# Substitutions in a minibinder against a tautomerase-like protein

The target is a 4-oxalocrotonate tautomerase-like domain-containing protein from Actinomycetota.

Target sequence: MPMIRLTAPAGSLTEEGRHGVQRELAAVLLRWEGAPDTAFFRGQAWSYLVELPEGAQVTAEDEEPRFLVEVTVPQSALSQRRKSGLVEEVTRAVLGAAGLGAEGALRVWVLVHEQPDGTWGAGGSVVRYADLVALAKEQRADA

Starting binder sequence: SNEARKKVIEESIAELKKIIKEYKGDTKELKKKLKKIEKLYKEKGADANVLFYIIQLADKMADIVAEQPELEKRIEKLGYAMDKQL

Folding the sequences together gives this model.
Amino acid sequence: MPMIRLTAPAGSLTEEGRHGVQRELAAVLLRWEGAPDTAFFRGQAWSYLVELPEGAQVTAEDEEPRFLVEVTVPQSALSQRRKSGLVEEVTRAVLGAAGLGAEGALRVWVLVHEQPDGTWGAGGSVVRYADLVALAKEQRADA
Amino acid sequence: SNEARKKVIEESIAELKKIIKEYKGDTKELKKKLKKIEKLYKEKGADANVLFYIIQLADKMADIVAEQPELEKRIEKLGYAMDKQL
């Protein structure tokens, strides 16, 4: 039940990157979370693109493009090691979508937000991490 | 495959035993987690759920040894290897 949001200035992504990056980021996030690759869990990995109008993004130094990625996962869903793997792969995906090489990596920030247990509402109900773990265990057993 | 999962789990168990011998801090929790890994593998084999739980236990062991960064990095390598089989 993770979410990923890419905030990027309009025109900063290639045409192909703009059309594909959300799906790629959702798949990357699902894999690093380690949920089974089922229709249910794929449907629970949400991916948004927020494109900013001209002038809505600057730095204190310049107006060069910057890419902000915000990941929200349940608390305990990701170890420190898996956060590191996620950050690295998400950065590469964004660079590819922007038509940038590794030299652009400093233009990409990836922030991992951990949602405290009991604070995630879905379908009108609070979902606990243990409930997601139990469902994932069932669906891995069917695989 | 189950065969690939068995291999990576067995190699990881062997390496974790070596790491525990090299850790200079309190090994009580490390030994408990390793014993749990061995029990899960022996009783339930190498299905995807077992591998996933072993990965989680290994990552918690890495947190325990983090004061000796070389040991932490060795466990992290095992985690990445196991992820490829998940």

All structures and binding outcomes here are computational predictions, and none has been measured.

1. What happens when the starting binder, our first template, takes N49Q and G79Y? The variant ranks far worse, with no reliable bound model. In the template, Asn49 on helix 3 hydrogen-bonds to the target's Arg140 and Lys137 backbone, while Gly79 on helix 4 grazes target Arg81. A longer amide may misplace those bonds, or tyrosine may crowd the interface.

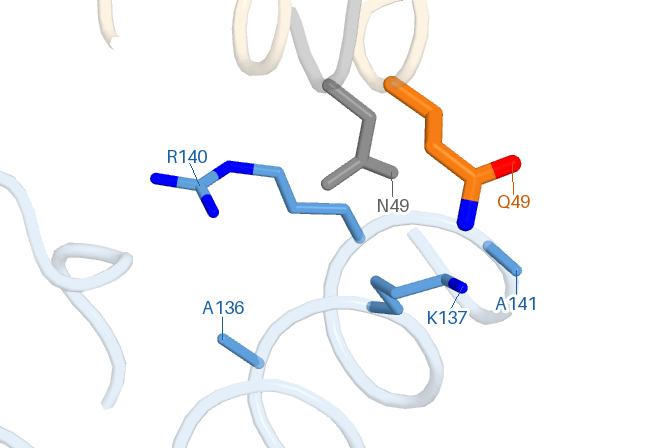
N49Q near target Lys137 and Arg140, with the old side chain in gray, the new one in orange and target residues in blue. Only one of the repeated predictions is pictured each time, with dashes for its possible hydrogen bonds; the text follows the consensus of the predictions, so the two can differ.

2. How does the template respond to F52Q with G79D? It is predicted to bind far worse. Binder Phe52 rests against target Gly34 and Arg140, and glutamine would give up that flat aromatic surface. Aspartate also puts a charge where glycine had no side chain. The variant cannot be placed with confidence, so either could be responsible.

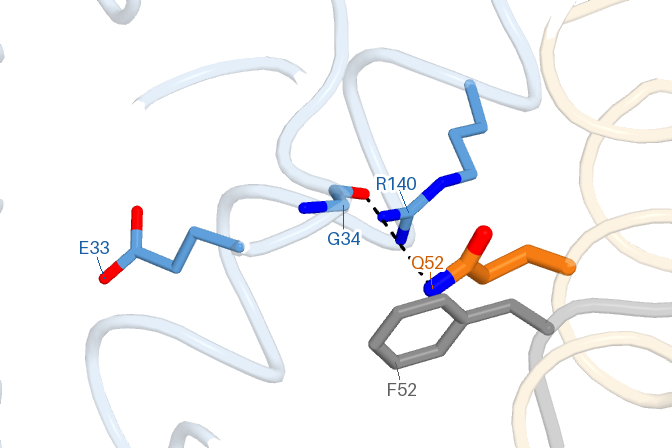
F52Q beside target Glu33, Gly34 and Arg140.

3. What about replacing two acids, through D59L and E76H? This variant ranks far lower, and its position on the target is uncertain. The template's Asp59 hydrogen-bonds to target Ser79 and forms a salt bridge with target Arg81, against which binder Glu76 also lies. Leucine can make neither polar bond, a plausible cost, though histidine may contribute.

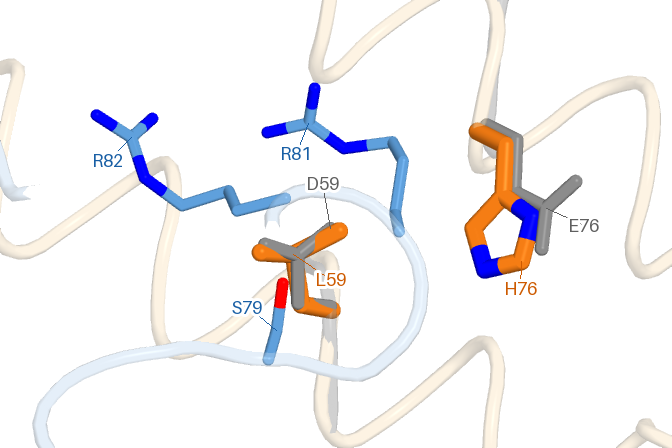
D59L and E76H, laid onto the template's pose, near target Ser79, Arg81 and Arg82.

4. Where do N49E and Y80F leave the design? It underperforms badly in silico, without a dependable pose. Glutamate lacks the hydrogen-bond donor that binder Asn49 can offer the target backbone. Binder Tyr80 lies against target Trp32 and Arg81 and bonds to the latter's backbone; phenylalanine keeps the ring but drops the hydroxyl. The two effects cannot be separated.

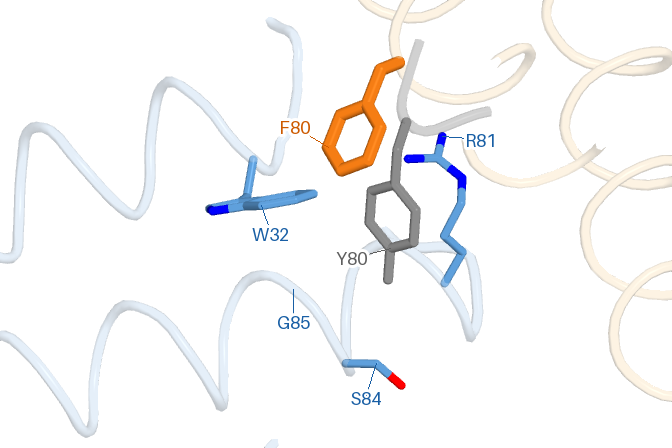
Y80F among target Trp32, Arg81, Ser84 and Gly85.

5. Suppose the substitutions are F52Y and D59N: what follows? Predicted binding is far worse, and no trustworthy complex emerges. Tyrosine adds a hydroxyl to the ring beside target Gly34 and Arg140, while asparagine removes the charge that pairs with target Arg81. Similar shape is apparently not enough at one or both positions.

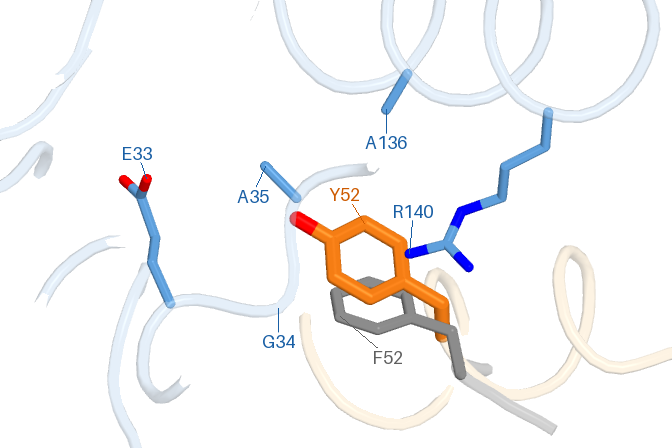
F52Y near target Gly34, Ala136 and Arg140.

6. How do A48R and Y80Q fare? They rank far worse, leaving the new contacts unresolved. Binder Ala48 sits against target Arg140, so arginine there could bring both crowding and charge repulsion. Glutamine meanwhile replaces the ring that meets target Trp32 and Arg81, and its share in the result is unknown.

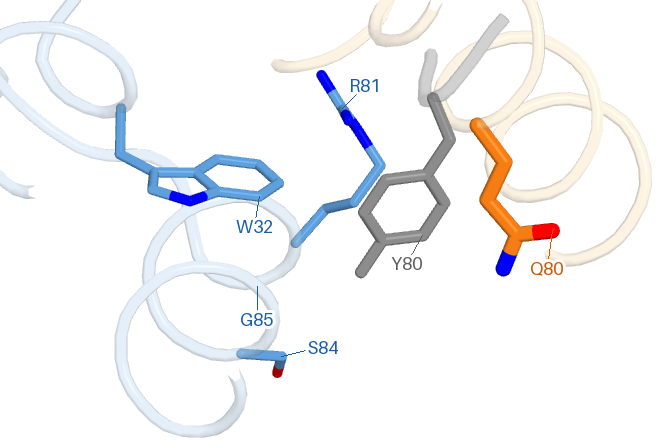
Y80Q beside target Trp32 and Arg81.

7. What if the binder takes A48E and N49R? The variant ranks far lower, with no convincing bound arrangement. Glutamate could in principle pair with target Arg140, which binder Ala48 touches. But the new arginine puts a long, positive side chain where Asn49 bonds to the target's basic Lys137 and Arg140, which may outweigh any gain. The starting design remains the template.

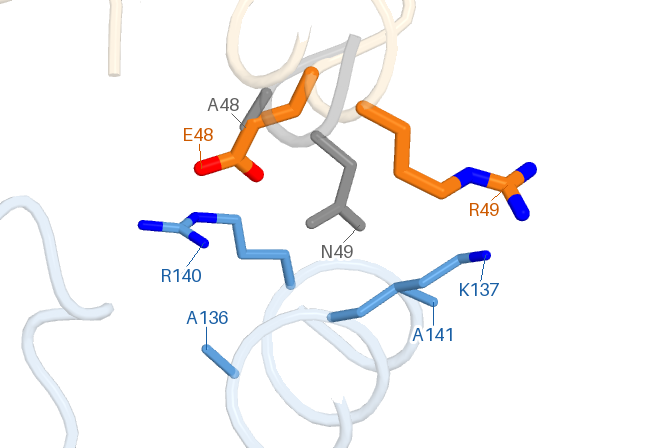
A48E and N49R near target Lys137 and Arg140.

8. What comes of N2R with D47S? This variant ranks better and becomes the template. Neither Asn2 nor Arg2, on the binder's helix 1, holds a steady target contact here. Loop residue Asp47 has none either, and its serine replacement only brushes target Ala143. These contacts do not explain the gain.

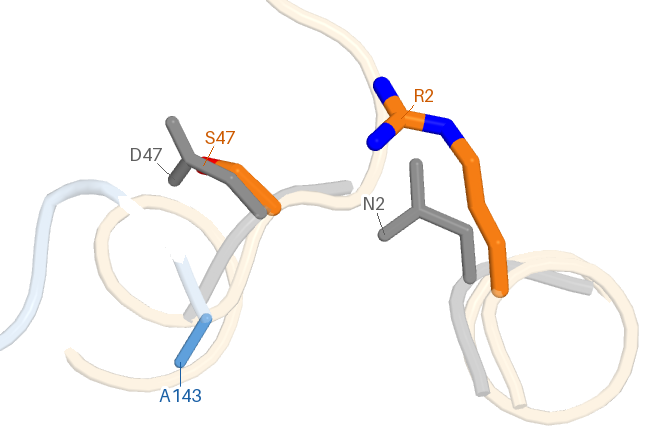
D47S and N2R, with target Ala143.

9. And how do F52W and E76N compare? They outperform the template in silico, and both are carried forward. Binder Trp52 keeps phenylalanine's contacts with target Gly34 and Arg140 and also reaches Arg82. Binder Asn76 leans on target Arg81, as glutamate did. The broader ring, well suited to lying against arginine, may supply the gain, although it is not tested alone.

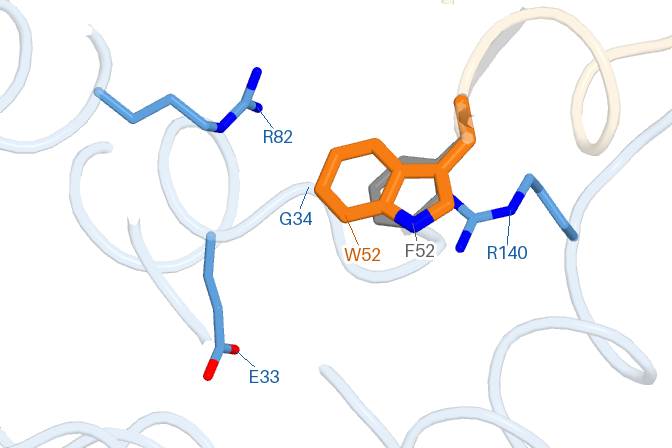
F52W among target Gly34, Arg82 and Arg140.

10. What does A48L do alongside W52F? The pair ranks worse, so the template stays. Binder Leu48 retains alanine's contact with target Arg140 and adds Ala143, while binder Phe52 loses tryptophan's reach to target Arg82. This fits a preference for the larger ring, but leucine could carry its own cost.

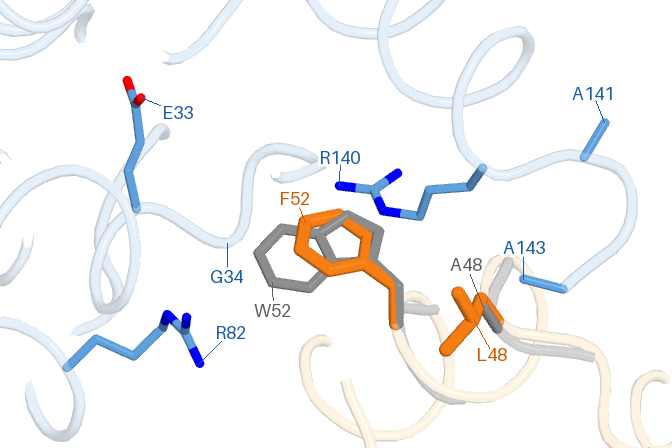
W52F and A48L near target Gly34, Arg82, Arg140 and Ala143.

11. What is the effect of N76D with D83V? The variant is predicted to bind far worse and has no well-defined pose. The template's Asp83 forms salt bridges with target Arg81 and Arg82, which valine cannot do. A new acid at binder position 76, where asparagine touches Arg81, apparently does not compensate, suggesting that the location of a charge matters.

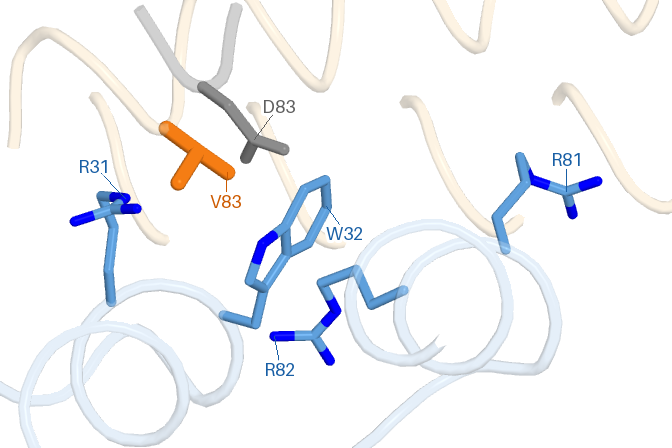
D83V beside target Trp32, Arg81 and Arg82.

12. Where does a variant with S47D and Y80N land? It ranks about level with the template and is not kept. Binder position 47 loses a glancing touch on target Asp142. Binder Asn80 trades tyrosine's packing against target Trp32 and Arg81 for a hydrogen bond to Arg81. Elsewhere, binder Trp52 leaves target Gly34 and Arg82 for Val133, and binder Leu86 meets Gly34. Gains and losses may cancel.

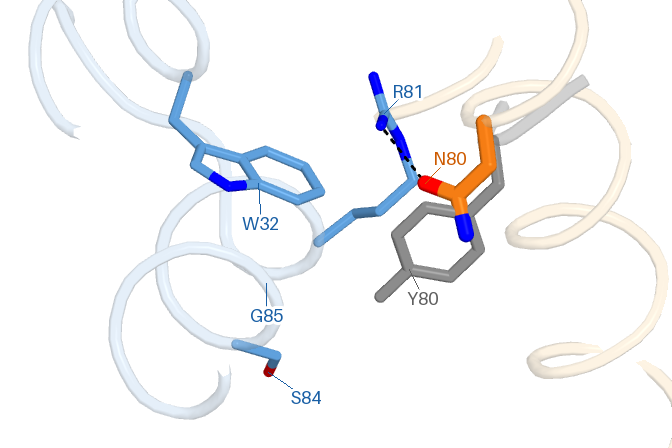
Y80N near target Trp32 and Arg81.

13. How about Y80F together with D83N? This variant ranks far lower. Binder Asn83 gives up the salt bridges to target Arg81 and Arg82, instead touching Trp32 and bonding to the Arg31 backbone. Binder Phe80 keeps target Trp32 but exchanges Arg81 for Gly85 and Glu88. The changes spread: binder Asp59 gains a salt bridge to target Arg82, and binder Asn49 loses its bond to target Arg140. The interface seems to shift unfavorably.

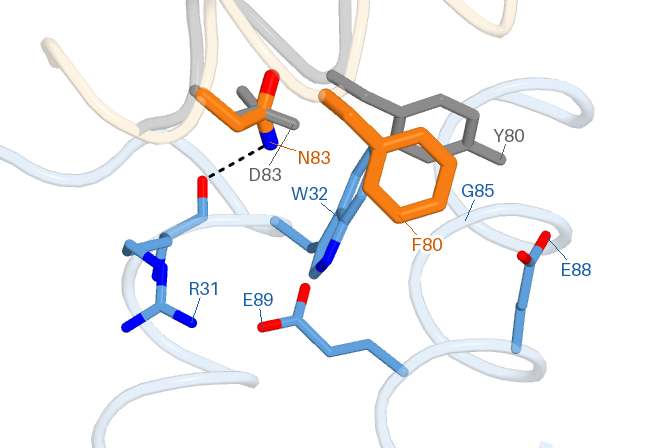
Y80F and D83N, with the old binder laid onto the new pose, near target Arg31, Trp32, Gly85 and Glu88.

14. What if D83N is paired with L86I? The variant underperforms by a wide margin in silico. Binder Ile86 reaches target Gly34, where leucine had no steady contact. Binder Asn83 again swaps its salt bridges for target Arg31 and Trp32, and binder Asn49 again loses its bond to target Arg140. A similar rearrangement with a different partner substitution points to the missing charge at position 83 as the likely cause.

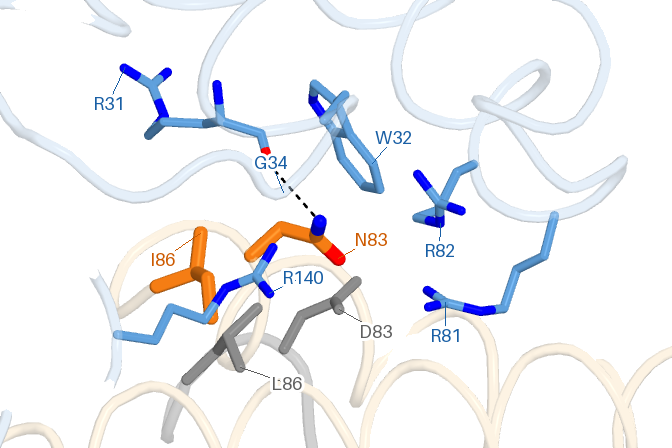
D83N and L86I among target Arg31, Trp32, Gly34, Arg81 and Arg82.

15. What happens when two tyrosines are replaced, through Y53D and Y80S? The variant is predicted to bind better and becomes the template. Binder Tyr53 only skims target Lys137, whereas Asp53 forms a salt bridge with it. Binder Ser80 surrenders the packing against target Trp32 and scarcely reaches Arg81. The new charge pair plausibly drives the gain, and a ring at position 80 appears dispensable in this setting.

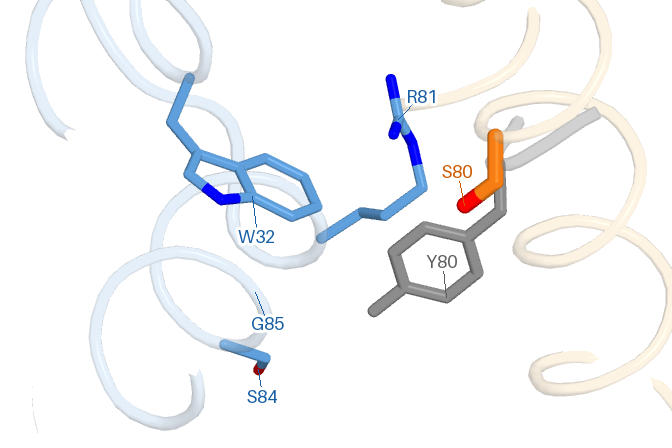
Y80S beside target Trp32 and Arg81.

16. How does this template take V8L and S80N? The variant ranks higher, and both substitutions are kept. Binder Asn80 hydrogen-bonds to target Arg81, which the shorter serine hardly touches. That bond is the visible explanation. Neither valine nor leucine at binder position 8 steadily contacts the target, though an effect within the binder's fold remains possible.

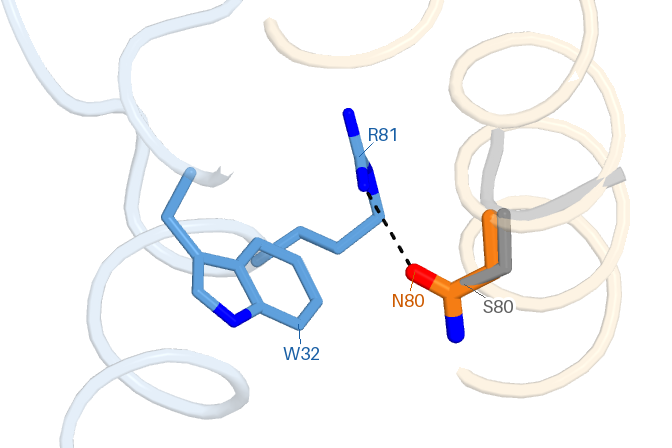
S80N with target Trp32 and Arg81.

That last variant is the best overall. It carries N2R, V8L, D47S, F52W, Y53D, E76N and Y80N relative to the start, ranks far better than the start, and has a confidently predicted interface.

Final binder sequence: SREARKKLIEESIAELKKIIKEYKGDTKELKKKLKKIEKLYKEKGASANVLWDIIQLADKMADIVAEQPELEKRINKLGNAMDKQL

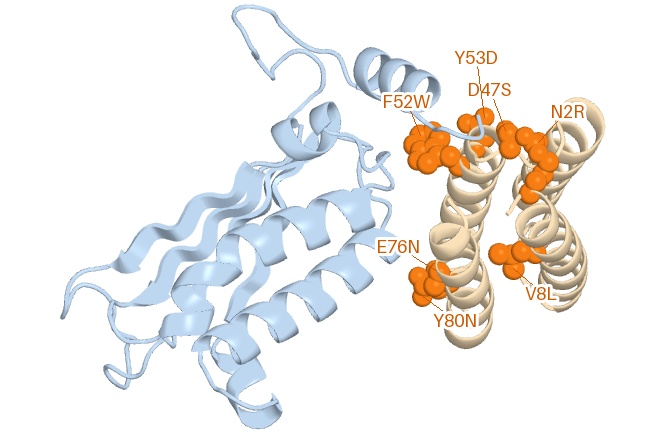
The whole final complex, with the target in pale blue, the binder in pale orange and side chains that differ from the start as orange spheres.

So what does this target want from a binder? The predictions favor well-placed acids facing its basic residues: binder Asp83 against target Arg81 and Arg82, Asp59 against target Ser79 and Arg81, and Asp53 against target Lys137. The evidence is strongest for Asp83, although every substitution is tested in a pair. Short amides suit the neighboring sites, with binder Asn49 bonding to target Arg140 and the Lys137 backbone, Asn80 bonding to target Arg81, and Asn76 resting against that same arginine.

They also favor a broad aromatic ring at binder position 52, where tryptophan ends up against target Val133, Lys137 and Arg140. Small residues fit beside the target's tail: binder Ser47 and Ala48 bond to the backbones of target Ala143 and Asp142, respectively. In the final model, binder Arg2 and Arg5 also form salt bridges with that Asp142.

The changes to avoid, judging by the lower-ranked variants, are removing the charge at binder position 59 or 83, lengthening Asn49, shrinking Trp52, and enlarging Ala48 or Gly79.